Mutating an antibody Fv against a Rotaria kinesin light chain

The starting design was an antibody Fv that sat, mostly by its heavy-chain loops, on a largely helical surface of a kinesin light chain from Rotaria, possibly a single domain of that protein.

Target: MGDYSKALEFYEKSLKIKENALPSNHPSLANSYNNIGAVYNYMGDYSKALEFYEKSHKIYEKALPPNHPHLATSYNNIGQVYNNMGDYSKALEFYEKALSIWQKSLPPSHPHIQSVRNAIDNVRKKM

Starting design: VH: EVKLVESGGGLGQPGGSLRLSCATSGFTFGVIVDNWARQPPGKALEWLGFIMSVGDLETTEYSASVKGRFTISRDNSQGILYLQMNTLRAEDSATYYCAREYQVRMEYWGQGTSVTVSS VL: DVLMTQTPLSLPVSLGDQASISCRFSQSLLRKKGKTRLEWYLQKSGQSPKLLIYKVSNRASGVPDRFSGSGSGTDFTLKISRVEAEDLGVYYCFQGSHNPKTFGGGTKLEIK

Computed backbone of the complex, before any changes:
């Protein structure tokens, strides 16, 4: 998959520094896991993408209220991985969780709401 | 929908500088990868480099022909991609294109902007 | 660096002909992880490039099925089963598997 391995190597070195310096439940660590998950998803390594996204989600679940927008972002990211894997039932489940939270926390015209609605529509066409 | 529009081309002098802009529109989640390429008059396309952005993190890579002379950057708040061209040479005369990747391919291209470096 | 040769440089055809364009490399584009990044682009006169084929053989959205890509390792081919007037222009192969990323020299598809 392309030559983005240099970028990943750089991001994983940064992660190791943060893991050594921060508590295991620190939000900055969750952000790093999310970013690495996004790169793995982009490169098509979906098992690694889920691994890192789930680590990120676990931290946010413990640290944030149930309707916090970062939880919606986390659900949406996991949904994208399942969509790319062709597991449309799981993709839809996670996208709908993201939409539910964003509808409560963001204006109706927000790009996140429009983006996830389009994602839901596209998944439904594939089912 | 992703749209890209280059600007900032024109005349340059050897040893001088120019900065090209690529206005980008359309919302994207997660990883953004943008490329610069150029095409001298009557010649083949040449890849110049990319910038990959994810969250606060950015990485760049460059072709050997421009490494050390050109710099790719992005202003994420304005959605503008830049190519800073320093130490210009006559062989830098070309049409310059920006291109945005979709799933690891250059799906979206701008219309190009022309740069001429006088000898 | 990976040497890249695209042939032919000029490909004169009649409408309705089959056309074949080759892209060859001094080193394999096979990667341990991920897919070979080999793409084909069409550039019509006065226009920016347009993606036709990605990951060797996948057609981009809206690209007619008369276009097909094939190959592996060091040898790759773009075929057009029946050339139409809208297909005329310059074709470029592109590899992103090795650093630096490179375009081929181009193939001008033109009327005899």
């Amino acid at each position: 998959m392309g030559d983005y391995s240099k970028a990943l190597e750089f991001y994983e070195k940064s992660l190791k520094i943060k893991e050594n310096a921060l508590p295991s439940n620190h939000p900055s660590l969750a952000n790093s896991y999310n970013n690495i998950g996004a790169v793995y998803n982009y490169m098509g390594d979906y098992s690694k993408a889920l691994e890192f996204y789930e680590k990120s989600h676990k931290i946010y679940e413990k640290a944030l209220p149930p309707n916090h927008p970062h939880l919606a972002t986390s659900y949406n990211n996991i949904g994208q991985v399942y969509n790319n894997m062709g597991d449309y039932s799981k993709a839809l489940e996670f996208y709908e969780k993201a939409l539910s939270i964003w509808q409560k926390s963001l204006p109706p015209s927000h790009p996140h709401i429009q983006s996830v609605r389009n994602a839901i529509d596209n998944v439904r066409k594939k089912m | 929908e992703v749209k890209l529009v280059e600007s900032g081309g024109g005349l340059g002098q050897p040893g001088g500088s120019l900065r090209l802009s690529c206005a980008t529109s359309g919302f994207t989640f997660g990883v953004i990868v943008d490329n610069w390429a150029r095409q001298p008059p009557g010649k083949a396309l040449e890849w110049l480099g990319f910038i990959m952005s994810v969250g606060d993190l950015e990485t760049t890579e460059y072709s050997a022909s421009v490494k050390g002379r050109f710099t790719i950057s992005r202003d994420n708040s304005q959605g503008i991609l830049y190519l800073q061209m320093n130490t210009l040479r006559a062989e830098d005369s070309a049409t310059y294109y920006c291109a945005r990747e979709y799933q690891v391919r250059m799906e979206y291209w701008g219309q190009g902007t022309s740069v001429t470096v006088s000898s | 660096d990976v040497l890249m040769t695209q042939t032919p440089l000029s490909l004169p055809v009649s409408l309705g002909d089959q056309a074949s364009i080759s892209c060859r490399f001094s080193q394999s584009l096979l990667r341990k992880k991920g897919k070979t990044r080999l793409e084909w682009y069409l550039q019509k006169s006065g226009q920016s490039p347009k993606l036709l084929i990605y990951k060797v053989s996948n057609r981009a959205s809206g690209v007619p099925d008369r276009f097909s890509g094939s190959g592996s390792g060091t040898d790759f081919t773009l075929k057009i089963s029946r050339v139409e007037a809208e297909d005329l222009g310059v074709y470029y192969c592109f590899q992103g598997s090795h650093n630096p990323k490179t375009f081929g020299g181009g193939t001008k598809l033109e009327i005899k």

All structures and binding changes described here were predicted computationally, and none was observed in an experiment. Numbering is sequential along each chain. Binder residues are marked heavy or light, and the rest belong to the target.

Heavy Phe27 and Phe29 lay against target Pro111 and His112, respectively. Heavy Val31, Val33, Met52 and Val104 gathered around target Tyr42, while heavy Val54, Leu57 and Thr59 covered target Tyr11. Heavy Glu101 hydrogen-bonded to target Tyr4 and Tyr42.

The first mutant, heavy Phe29→Ile/Gly55→Ala, replaced the ring on target His112 and a glycine that grazed Asn35. It was likely a far poorer binder than the starting design. It could not be placed reliably on the target, so no contacts explained the loss.

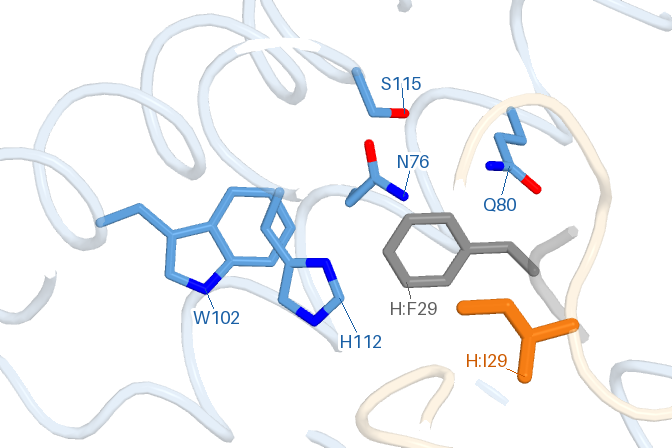
Heavy Phe29→Ile near target Trp102 and His112, with the old side chain gray, the new one orange and target residues blue. These views use one predicted model apiece and draw its polar contacts as dashes; the text follows the consensus of the predictions, so the two can differ.

Heavy Val54→Leu lengthened a side chain that touched target Tyr11, Asn35 and Val39. Predicted binding strength was higher than at the start, making this the best design so far. The leucine met Tyr11, Asn35 and Ala38, and its backbone hydrogen-bonded to Tyr11. The pose also shifted, bringing heavy Phe29 onto target Thr73 and Asn76, so the gain may have come partly from reseating the antibody.

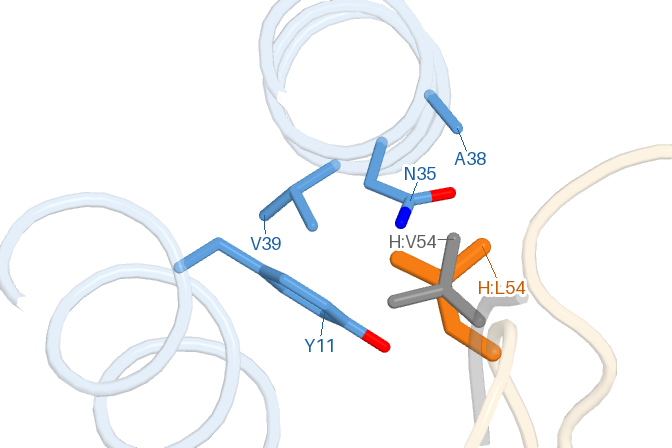
Heavy Val54→Leu beside target Tyr11, Asn35, Ala38 and Val39.

Heavy Gln103→Arg replaced a glutamine that lay on target Tyr46 and hydrogen-bonded to it and to the Asn41 backbone. Modelled binding was impaired, and the glutamine stayed. Arginine kept the Tyr46 bond but reached to Asn84, giving up the Asn41 bond and the packing against Tyr46. The shorter, neutral amide probably fitted better.

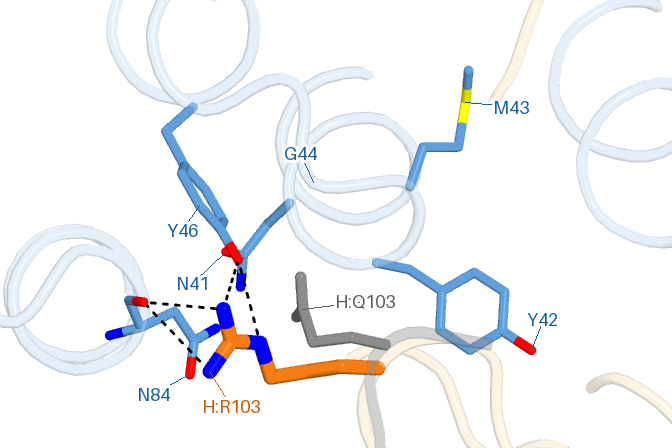
Heavy Gln103→Arg among target Asn41, Tyr46 and Asn84.

Heavy Glu101→Ile/light Lys101→Tyr removed two charges near target Asp3. The glutamate had hydrogen-bonded to Tyr42, and the lysine had formed a salt bridge with Asp3. This mutant was likely a far poorer binder than the best design so far. Isoleucine merely rested on Tyr42, while the new tyrosine hydrogen-bonded to Asp3, apparently too little to replace the lost polar pairings.

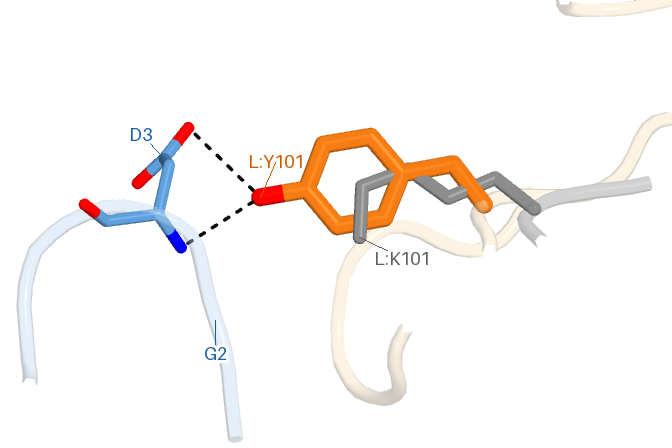
Light Lys101→Tyr beside target Gly2 and Asp3.

Heavy Phe27→Gln/Phe29→Leu exchanged two rings on target His112, the second of which also touched Thr73, Asn76 and Trp102. Computed binding strength was lower than for the best design so far. Glutamine found no lasting partner and leucine kept only His112, suggesting that this patch needed broad aromatic surfaces.

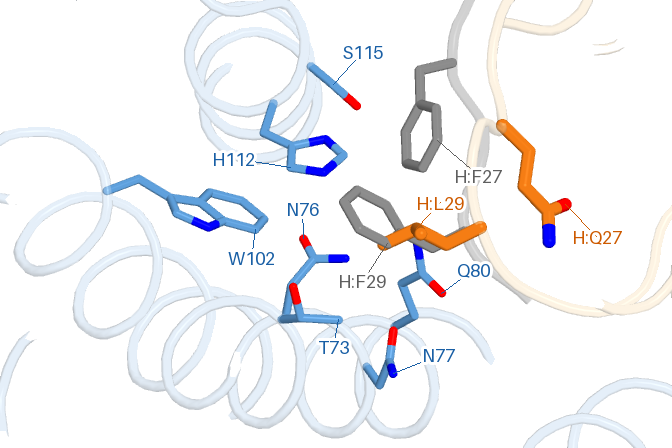
Heavy Phe27→Gln/Phe29→Leu near target Thr73, Asn76, Trp102 and His112.

Heavy Val104→Tyr enlarged a residue nestled against target Tyr4 and Tyr42. Binding was predicted to be severely impaired. The tyrosine touched Tyr4 and Met43 but left Tyr42, and neighbouring heavy Gln103 no longer lay on target Tyr46. The ring was probably too bulky for the valine's niche.

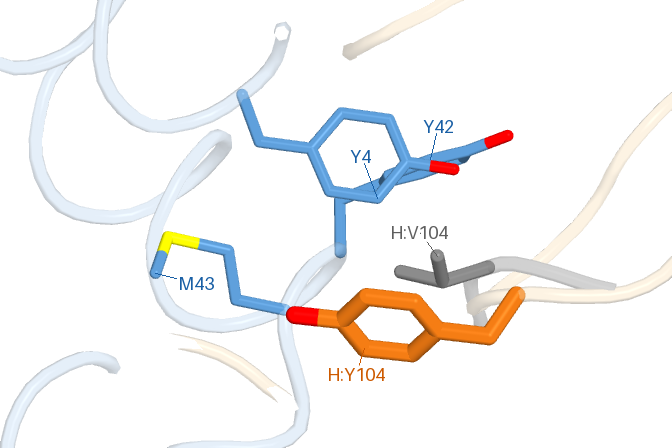
Heavy Val104→Tyr with target Tyr4, Tyr42 and Met43.

Heavy Met52→Phe/Leu57→Phe changed a methionine on target Asp3 and Tyr4 and a leucine on Ala7 and Tyr11. The pair likely made a better binder and was carried forward. Both rings kept those contacts, with heavy Phe52 adding target Ala7 and Tyr42, and heavy Phe57 adding target Lys6 and Phe10. Fuller coverage of the helical face plausibly helped, though neither mutation was tested alone.

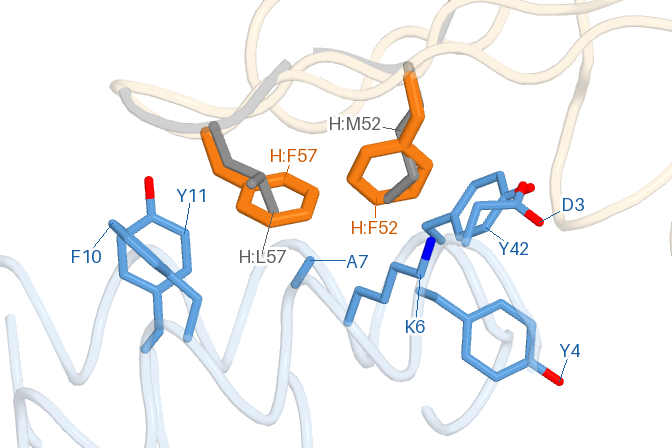
Heavy Met52→Phe/Leu57→Phe with target Tyr4, Ala7, Phe10, Tyr11 and Tyr42.

Heavy Phe29→Leu/Val33→Tyr altered the ring in the target's Trp102 and His112 patch and a valine on Tyr42. Expected binding strength fell far below that of the best design so far. Leucine held no stable contact, tyrosine turned to Asp3 and Tyr4, and heavy Phe52 and Glu101 both lost target Tyr42. Disruption at either patch could have been responsible.

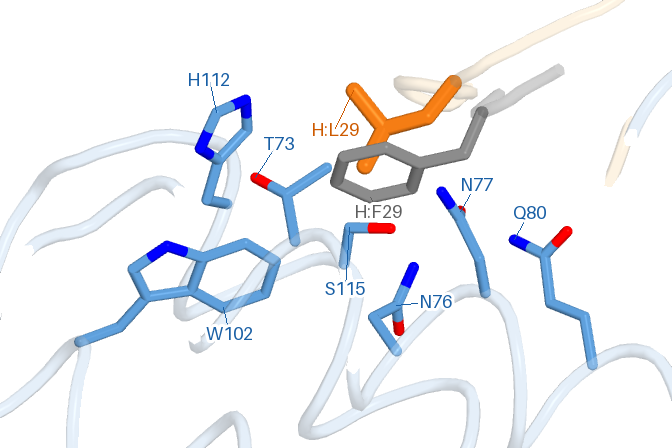
Heavy Phe29→Leu near target Thr73, Asn76, Trp102 and His112.

Heavy Phe52→Ala/light Arg31→Tyr replaced the ring spanning target Asp3, Tyr4, Ala7 and Tyr42, and an arginine that brushed Met1. Modelled binding was greatly impaired. No dependable pose emerged, so a gap left by the missing ring was only a possible explanation.

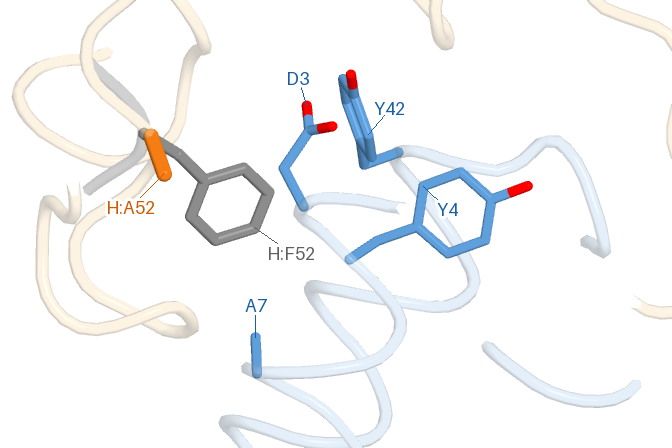
Heavy Phe52→Ala laid onto the earlier design's pose, with target Asp3, Tyr4, Ala7 and Tyr42.

Light Lys33→Asp/Lys35→Arg changed lysines that only skimmed target Ser5 and Tyr4, respectively. The result was likely a better binder, and it became the best design so far. Aspartate hydrogen-bonded to Tyr4, while arginine lay against Tyr4 and Met43 and bonded to the Met43 backbone. Together they seemed to turn a loose edge into useful interface.

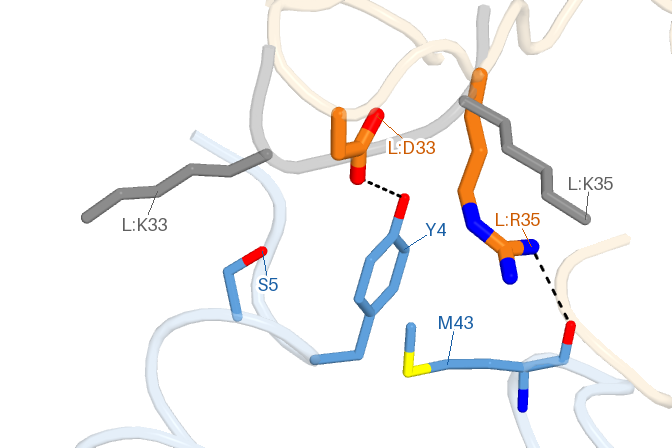
Light Lys33→Asp/Lys35→Arg beside target Tyr4, Ser5 and Met43.

Heavy Phe50→Asp put an acid in place of a ring resting on target Asp3. Predicted binding strength was about level with the best design so far, which kept its phenylalanine. The new carboxylate sat close to Asp3, where repulsion would be expected, so the contacts did not explain this tolerance.

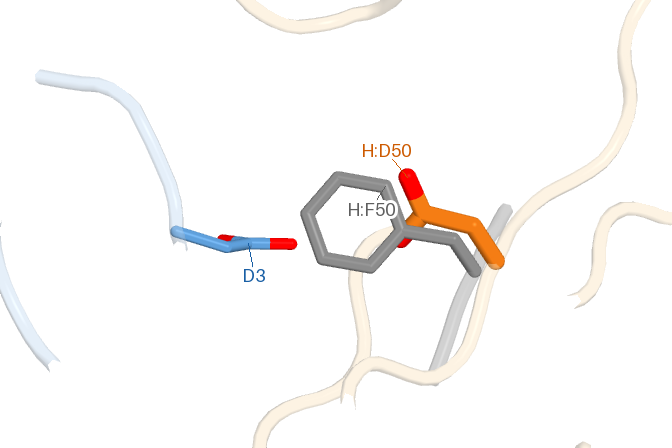
Heavy Phe50→Asp next to target Asp3.

Heavy Val31→Trp enlarged another valine on target Tyr42. Computed binding was badly impaired. Tryptophan reached Asn41 as well as Tyr42, but heavy Phe27 lost target His112 and Ser115, and heavy Phe29 lost target Thr73. Making room for the indole probably displaced the rest of the loop.

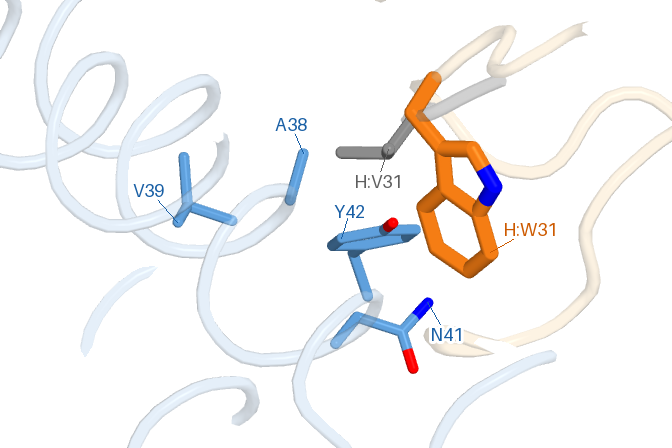
Heavy Val31→Trp among target Ala38, Val39, Asn41 and Tyr42.

Heavy Phe57→Tyr added a hydroxyl to the ring covering target Lys6, Ala7, Phe10 and Tyr11. This mutant was likely on par with the best design so far and was not adopted. Its contacts were unchanged, including a backbone hydrogen bond to Tyr11, suggesting that either ring served.

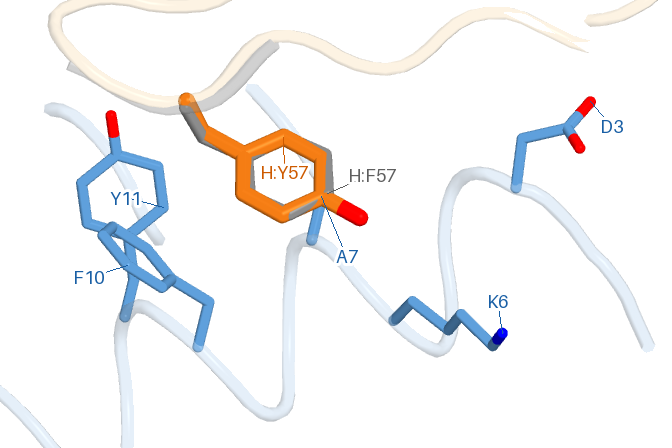
Heavy Phe57→Tyr with target Lys6, Ala7, Phe10 and Tyr11.

Heavy Tyr102→Ser/light Arg31→Leu replaced a tyrosine hydrogen-bonded to target Asn84 and an arginine now resting on Met1. Modelled binding strength seemed level with the best design so far, and neither mutation was kept. Serine made no persistent contact and leucine only glancing ones. The old contacts may have mattered little, or a new bond from light Asn99 to target Asp3 may have compensated.

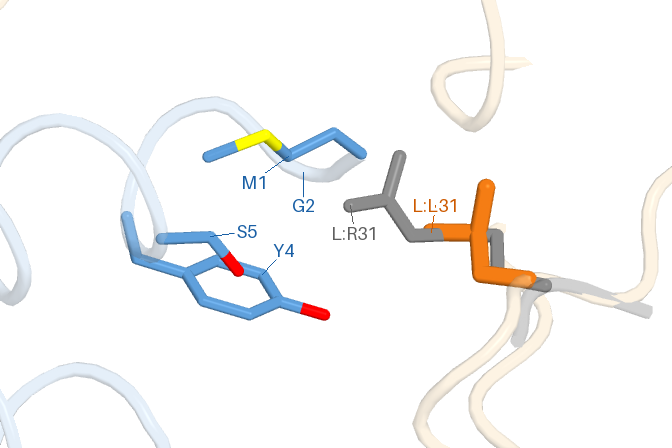
Light Arg31→Leu near target Met1, Gly2 and Tyr4.

Heavy Phe50→Tyr/Glu101→Leu changed the ring on target Asp3 and the acid bonded to Tyr42. Predicted binding was sharply impaired. Tyrosine gained a hydrogen bond to Asp3, but leucine hardly reached Tyr42, and a salt bridge from heavy Glu61 to target Lys6 disappeared. As with the earlier isoleucine, losing the Tyr42 bond was a plausible cause, though never isolated.

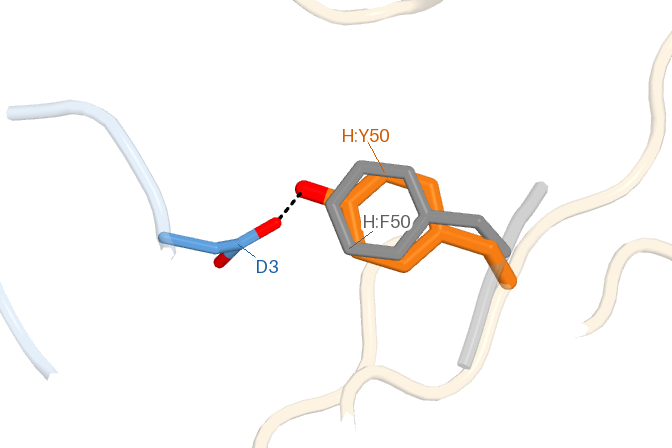
Heavy Phe50→Tyr next to target Asp3.

Heavy Leu54→Val/Glu101→Asp shortened both the leucine on target Tyr11, Asn35 and Ala38 and that same acid. The mutant likely bound about as well as the best design so far, which stood unchanged. Aspartate preserved the Tyr42 bond, supporting a role for the carboxylate. Valine traded Ala38 for Val39 but now held the backbone bond to Tyr11, perhaps explaining why reverting cost little in this setting.

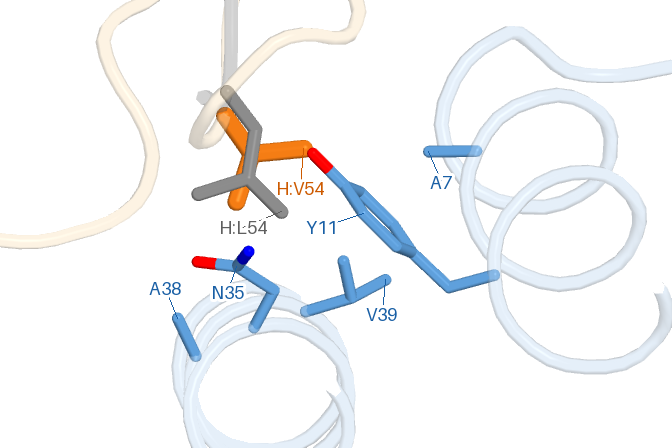
Heavy Leu54→Val beside target Tyr11, Asn35, Ala38 and Val39.

Heavy Leu54→Met put a longer, unbranched chain at the same site by target Tyr11. Computed binding strength was lower than for the best design so far. Methionine added Val39 to the leucine's contacts, but heavy Asp56 and Phe57 lost their backbone bonds to target Tyr11, which probably outweighed the extra packing.

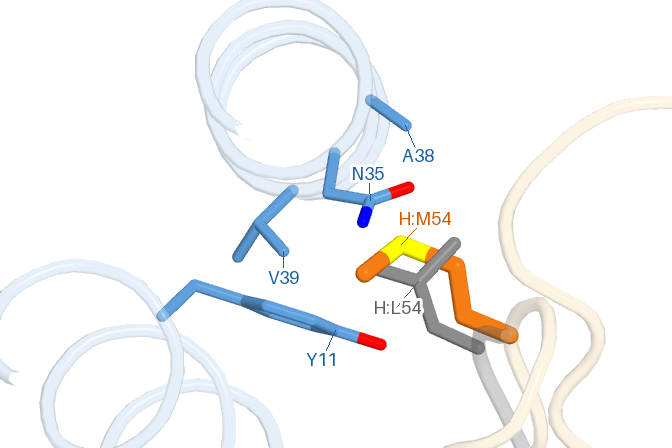
Heavy Leu54→Met beside target Tyr11, Asn35, Ala38 and Val39.

The best design overall carried heavy Met52→Phe/Val54→Leu/Leu57→Phe and light Lys33→Asp/Lys35→Arg. It was predicted to bind far better than the starting design, with a confidently modelled interface.

Final design: VH: EVKLVESGGGLGQPGGSLRLSCATSGFTFGVIVDNWARQPPGKALEWLGFIFSLGDFETTEYSASVKGRFTISRDNSQGILYLQMNTLRAEDSATYYCAREYQVRMEYWGQGTSVTVSS VL: DVLMTQTPLSLPVSLGDQASISCRFSQSLLRKDGRTRLEWYLQKSGQSPKLLIYKVSNRASGVPDRFSGSGSGTDFTLKISRVEAEDLGVYYCFQGSHNPKTFGGGTKLEIK

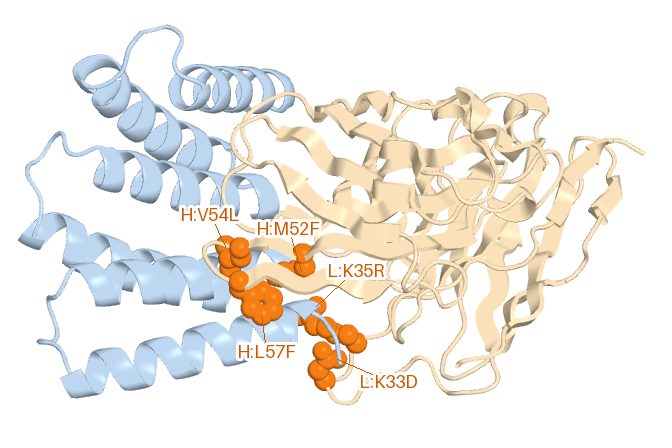
The whole final complex, with the target pale blue, the binder pale orange and side chains that differ from the start as orange spheres.

Against this target, the predictions favored aromatic rings on two patches: heavy Phe27 and Phe29 around target His112, and heavy Phe52 with Phe or Tyr at heavy 57 along the helix from target Asp3 to Tyr11. At heavy 54 they favored a branched aliphatic residue that preserved the loop's backbone bonds to Tyr11, with leucine the best supported. Around target Tyr42 they preferred small valines at heavy 31 and 104, and possibly 33, plus an acid at heavy 101. Heavy Gln103 suited target Asn41 and Tyr46, and the light Asp33 and Arg35 pair suited target Tyr4 and Met43.

Heavy 50, heavy 102 and light 31 each tolerated a substantial change. The predictions went against bulky rings at the valine sites, arginine at heavy 103, methionine at heavy 54, and mutants that removed the key aromatics or the heavy 101 carboxylate, even when new contacts appeared elsewhere.